# Nanobody substitutions against a SpoVG family protein

The target is a SpoVG family protein from Bacillota.

Target sequence: MNRQQNAVRPSESPPMEIEVKIYRPSPKGPVLADASVTLNGCFAIRGVQVREGKNGPFISMPSRQVRGEYRDICFPCTREFKQSFDQAVLNAYRMELTQDMEQPPEEQLEQDGPALGGMTM

Starting nanobody, numbered sequentially: QVQLVESGGGLVQAGGSLRLSCAASGFTVRTSLMRWYRQAPGKEREWVAAISGRRGSTYYADSVKGRFTISRDNAKNTVYLQMNSLKPEDTAVYYCNVLTFLSPSTLYQYWGQGTQVTVSA

All structures and binding outcomes here are predicted by a model rather than measured.

## Round 1: alanine 50 to aspartate, tyrosine 59 to isoleucine, glutamine 109 to arginine

Predicted binding is sharply reduced from the starting design. Before the change, Ala50 and Tyr59 in CDR2 rest against target Pro27, and Gln109 in CDR3 grazes target Glu52. The variant cannot be placed reliably. A charge beside the nonpolar proline may be costly, but no substitution is tested alone.

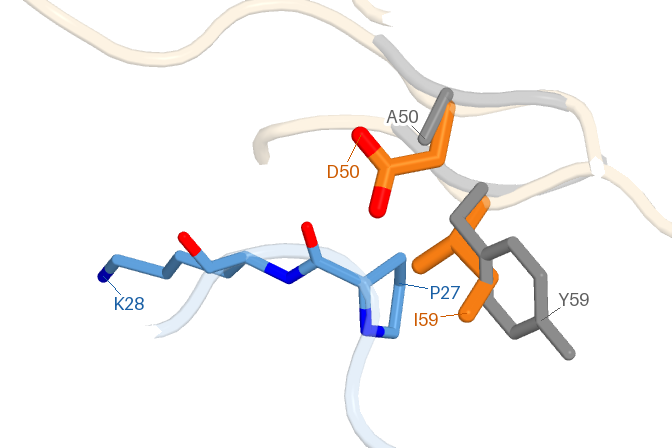
Tyrosine 59 to isoleucine and alanine 50 to aspartate, overlaid near target Pro27 and Lys28, with old side chains gray, new ones orange and target residues blue. Dashes in these pictures mark polar contacts in a single prediction; the text goes by what most predictions agree on, which may be fewer bonds.

## Round 2: alanine 50 to proline, arginine 54 to phenylalanine, serine 103 to leucine

By the model, this variant is less likely to bind than the start. Pro50 still meets target Pro27. In CDR2, Arg54 follows target residues 97 to 100, hydrogen bonding to their backbone, whereas Phe54 lies against target Pro25, Tyr93, Glu96 and Leu97 in a shifted pose. Leu103 in CDR3 finds no lasting partner.

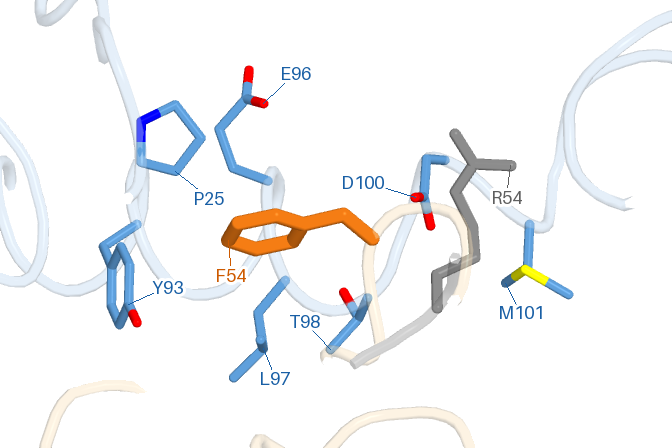
Arginine 54 to phenylalanine, with target Pro25, Tyr93, Glu96 and Leu97.

## Round 3: serine 57 to arginine, proline 104 to asparagine, glutamine 109 to alanine

Predicted binding improves, and all three substitutions enter the current lead. Arg57 in CDR2 brushes target Asp100 and Met101, where serine had no stable contact. In CDR3, Asn104 loses proline's backbone hydrogen bond to target Arg94, and Ala109 grazes target Pro57 instead of Glu52. Binder Trp47 gains contact with target Pro27, and binder Ser105 a backbone hydrogen bond to target Gln87. The gain cannot be assigned to one substitution.

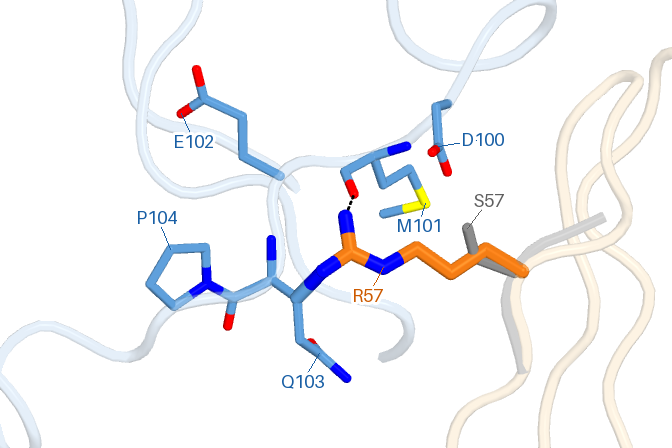
Serine 57 to arginine, with target Asp100, Met101 and Glu102.

## Round 4: serine 32 to arginine, glycine 53 to valine, phenylalanine 101 to valine

The model finds binding much less likely and settles on no pose. In the lead, Phe101 in CDR3 sits against target helix residues Leu90, Tyr93, Arg94 and Leu97. That last leucine also grazes binder Ser32 (CDR1) and shares a backbone hydrogen bond with binder Gly53 (CDR2). Losing the ring or crowding these small positions could be responsible.

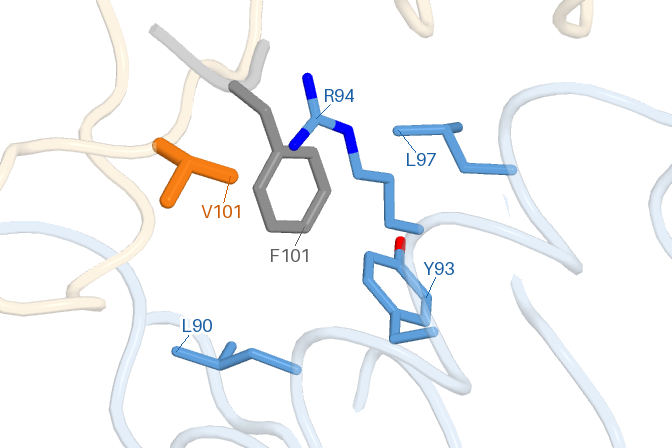
Phenylalanine 101 to valine, overlaid near target Leu90, Tyr93, Arg94 and Leu97.

## Round 5: alanine 109 to lysine

This substitution greatly reduces predicted binding. Lys109 trades a light touch on target Pro57 for a salt bridge with target Glu52, while binder Phe101 loses target Leu90. The new charge pair apparently fails to offset poorer packing on the helix.

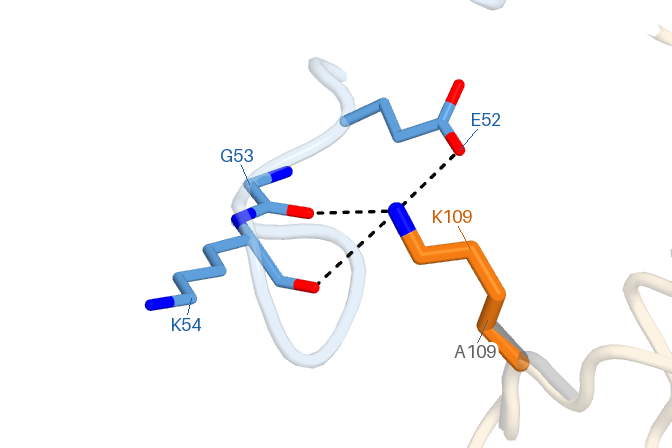
Alanine 109 to lysine, with target Glu52, Gly53 and Lys54.

## Round 6: serine 32 to alanine

Binding becomes far less likely, by the model. The faint contact with target Leu97 disappears, the nanobody moves, and binder Ser105 loses its hydrogen bond to target Gln87. So small a direct contact hardly explains the drop; the hydroxyl may help shape CDR1.

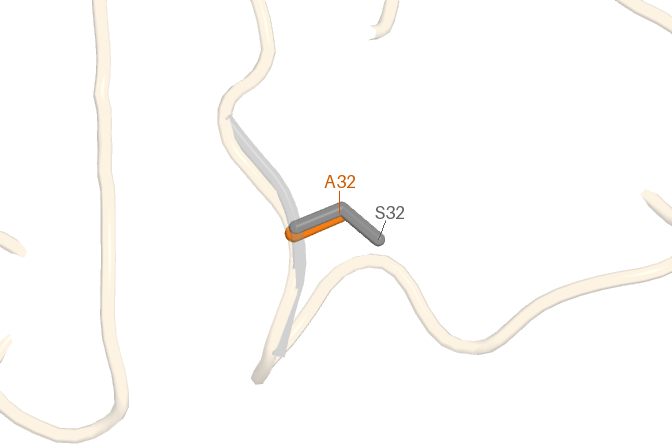
Serine 32 to alanine, with no target residue close enough to draw.

## Round 7: serine 52 to arginine

The variant is more likely to bind, by the model, and becomes the current lead. Ser52 in CDR2 only skims target Leu97, while Arg52 lies against target Pro25 and Leu97 and forms a salt bridge with Glu96. Its long aliphatic stem and charged tip appear to suit this mixed nonpolar and acidic patch. Binder Ala50 regains target Pro27, and binder Arg54 recovers its backbone hydrogen bond with target Leu97.

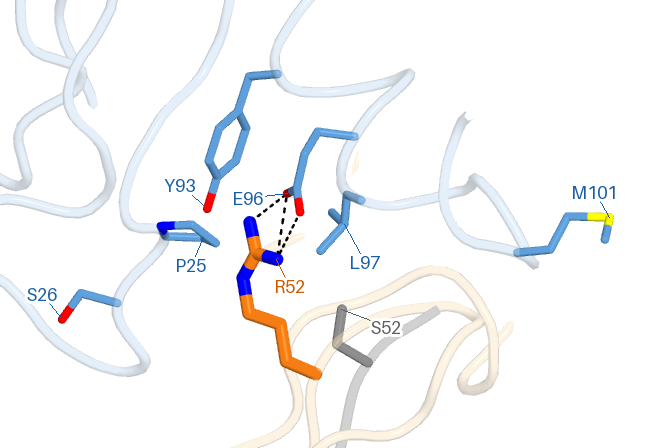
Serine 52 to arginine, with target Pro25, Glu96 and Leu97.

## Round 8: arginine 35 to tyrosine

Predicted binding falls steeply against the new lead. Arg35 in CDR1 forms a salt bridge with target Glu52, which neutral tyrosine cannot reproduce. No dependable pose remains, suggesting that this pair helps anchor the nanobody.

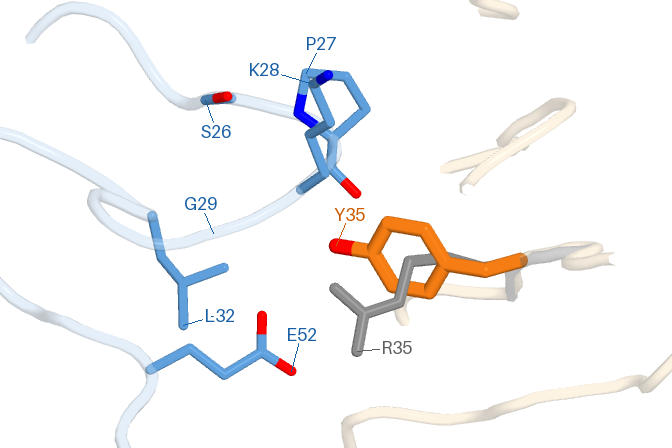
Arginine 35 to tyrosine, overlaid near target Pro27, Leu32 and Glu52.

## Round 9: glycine 53 to arginine, tyrosine 59 to threonine, serine 105 to alanine

Together, these strongly reduce predicted binding. In the lead, Gly53 lies beside target Leu97, Tyr59 covers target Pro27, and Ser105 in CDR3 hydrogen bonds to target Gln87 and Arg94. The variant's placement is uncertain, and added bulk, the missing ring or the missing hydroxyl could each contribute.

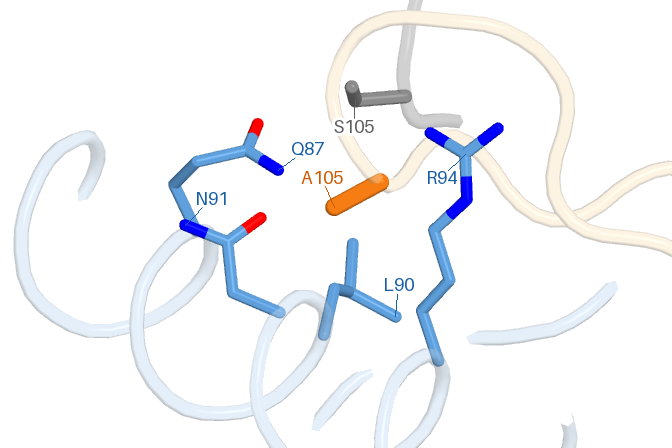
Serine 105 to alanine, overlaid near target Gln87 and Arg94.

## Round 10: leucine 33 to proline, glycine 53 to tyrosine, phenylalanine 101 to methionine

The model rates this combination much less likely to bind and offers no trustworthy pose. Leu33 in CDR1 normally contacts target Pro27. Proline may distort the binder's backbone, tyrosine may crowd target Leu97, and flexible methionine may cover the target helix less well than a flat ring.

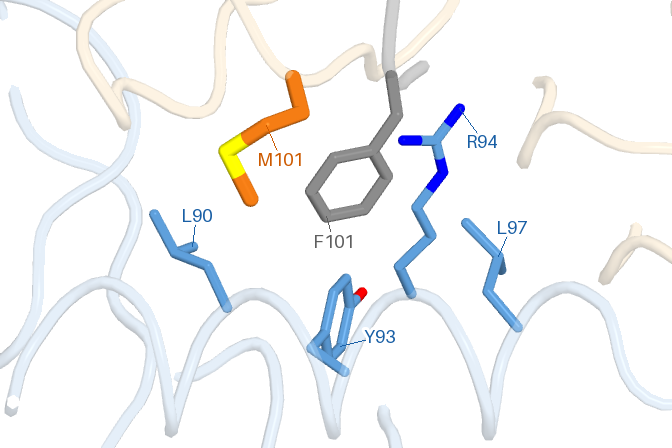
Phenylalanine 101 to methionine, overlaid near target Leu90, Tyr93, Arg94 and Leu97.

## Round 11: threonine 31 to isoleucine, serine 32 to arginine, leucine 107 to tyrosine

Predicted binding is greatly reduced. Ile31 in CDR1 keeps the contact with target Thr98, and Arg32 has no steady partner. In CDR3, Tyr107 retains leucine's contacts with target Pro57 and Tyr93, adding packing and hydrogen bonds at Leu90 and Arg94. However, the pose shifts and CDR2 loses contacts at target Pro25, Pro27 and Leu97, which may outweigh the additions.

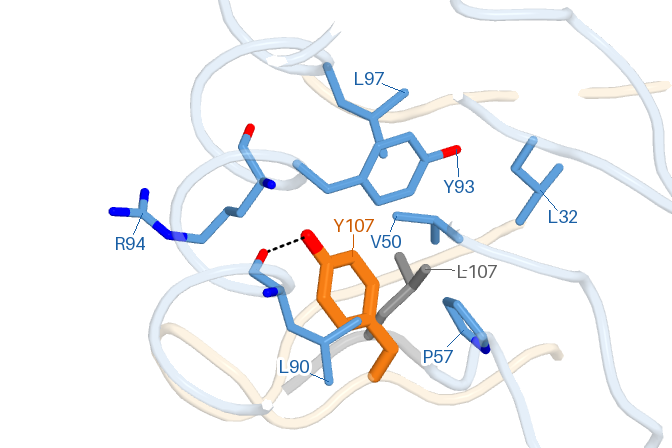
Leucine 107 to tyrosine, with target Pro57, Leu90, Tyr93 and Arg94.

## Round 12: leucine 99 to alanine

The shorter side chain makes binding less likely, by the model. Leu99 in CDR3 presses against target Leu32, while alanine holds no contact, and binder Ser105 loses its hydrogen bond to target Arg94. The hydrophobic leucine pair seems worth keeping.

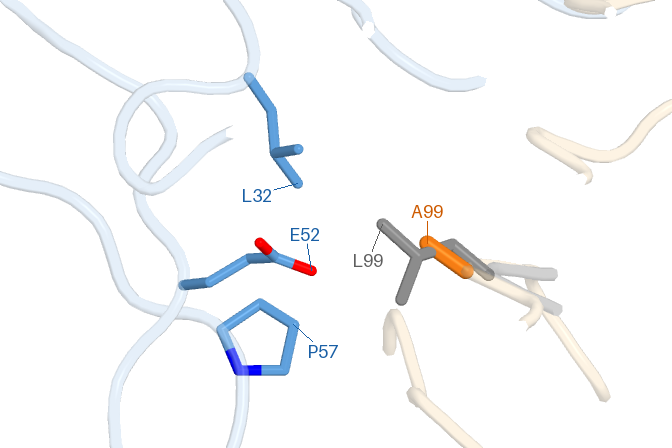
Leucine 99 to alanine, with target Leu32, Glu52 and Pro57.

## Round 13: leucine 102 to glycine

Predicted binding is reduced. Either residue at this CDR3 position only grazes target Arg94, yet the pose changes and binder Arg54 loses hydrogen bonds to target Leu97 and Thr98. Glycine may act indirectly by loosening the loop.

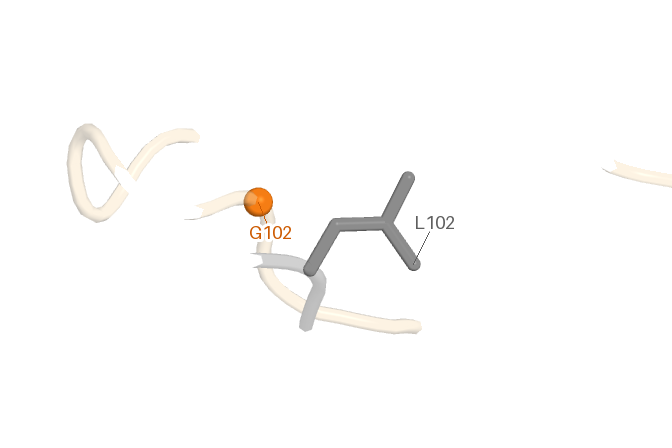
Leucine 102 to glycine, with no target residue near enough to show.

## Round 14: leucine 33 to arginine, arginine 55 to tyrosine, phenylalanine 101 to leucine

By the model, this variant is far less likely to bind, and its position is unresolved. The lead's Arg55 in CDR2 pairs with target Glu96 and lies along Gln99, Asp100 and Met101. Tyrosine removes that charge, Arg33 would put one beside target Pro27, and Leu101 lacks the ring that meets the helix. Their effects cannot be separated.

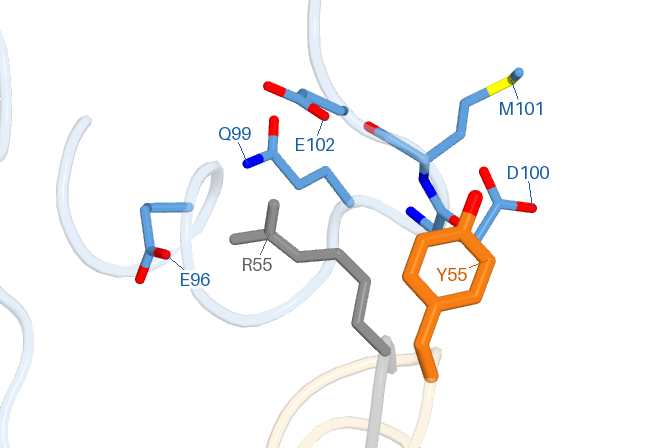
Arginine 55 to tyrosine, overlaid near target Glu96, Gln99, Asp100 and Met101.

## Round 15: leucine 33 to phenylalanine, arginine 54 to isoleucine, serine 105 to threonine

These substitutions reduce predicted binding. Phe33 still meets target Pro27, though binder Ala50 no longer does. Ile54 preserves most of arginine's contacts but not the hydrogen bond to the backbone of target Thr98. Thr105 rests on target Gln87 without serine's hydrogen bonds. The lost polar contacts are a plausible cause.

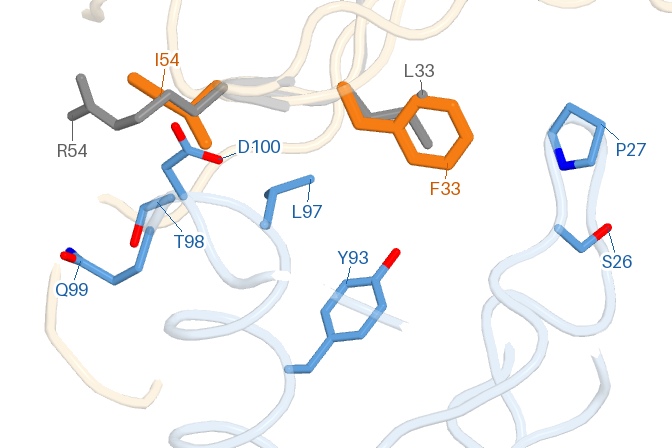
Arginine 54 to isoleucine and leucine 33 to phenylalanine, with target Pro27, Leu97 and Thr98.

## Round 16: arginine 55 to isoleucine, serine 105 to aspartate, leucine 107 to lysine

A large reduction in predicted binding follows. Ile55 gives up the salt bridge to target Glu96, Asp105 loses target Gln87 and Arg94, and Lys107 leaves target Pro57 and Tyr93 to skim target Asn55. The pose shifts, perhaps because CDR2 and CDR3 are disturbed together.

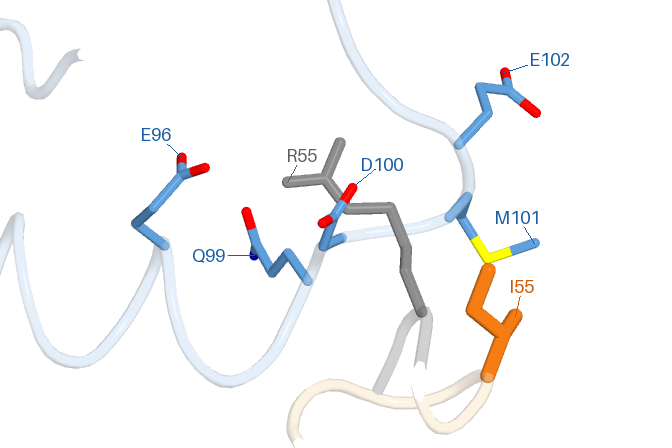
Arginine 55 to isoleucine, with target Glu96, Asp100 and Met101.

## Round 17: tyrosine 59 to phenylalanine, leucine 99 to phenylalanine, phenylalanine 101 to glutamate

The model judges binding much less likely. Phe59 keeps target Pro27, and Phe99 extends from target Leu32 to Glu52 and Pro57. Glu101 exchanges broad helix packing for a salt bridge with target Arg94, and in the altered pose binder Arg52 loses its bridge to target Glu96. The missing ring at 101 is a likely, though untested, cause.

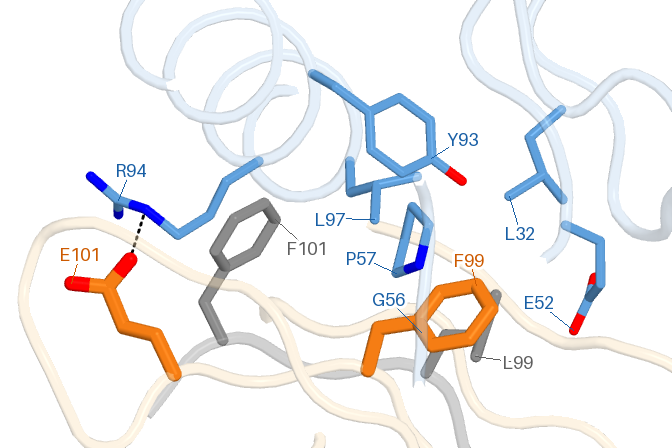
Leucine 99 to phenylalanine and phenylalanine 101 to glutamate, with target Leu32, Pro57, Tyr93 and Arg94.

## The final design and what the target wants

The best design is the round 7 lead, far more likely to bind than the start, by the model, and with a confidently predicted interface. It carries serine 52 to arginine, serine 57 to arginine, proline 104 to asparagine and glutamine 109 to alanine.

Final sequence: QVQLVESGGGLVQAGGSLRLSCAASGFTVRTSLMRWYRQAPGKEREWVAAIRGRRGRTYYADSVKGRFTISRDNAKNTVYLQMNSLKPEDTAVYYCNVLTFLSNSTLYAYWGQGTQVTVSA

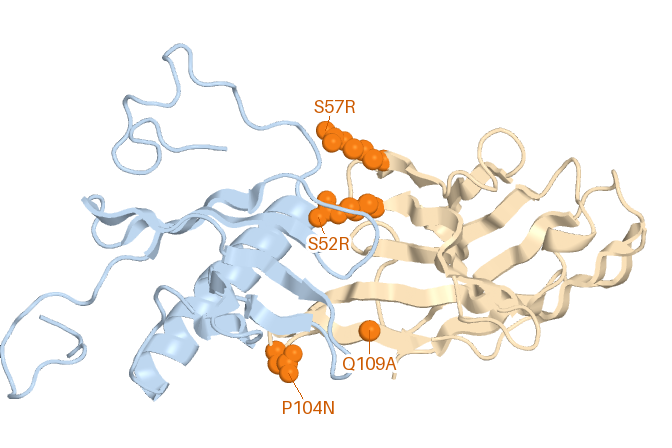
The final complex, with the target pale blue, the binder pale orange and the substituted side chains as orange spheres.

The predictions favor arginines at binder positions 52 and 55 facing target Glu96, at 35 facing target Glu52, and at 54 along the target backbone at Leu97 and Thr98. They favor hydrophobic CDR3 side chains: Phe101 on the target helix, Leu99 on target Leu32, and Leu107 on target Pro57 and Tyr93, with binder Ser105 supplying hydrogen bonds nearby. Binder Leu33, Trp47, Ala50 and Tyr59 give target Pro27 nonpolar and aromatic surroundings.

On the binder, they disfavor tyrosine at 35, lysine at 109, and trimming Ser32, Leu99 or Leu102. Enlarging Gly53 or replacing Phe101 also looks unfavorable, though only combined substitutions support this. Added contacts tend not to improve predicted binding when they displace the established ones along the target helix.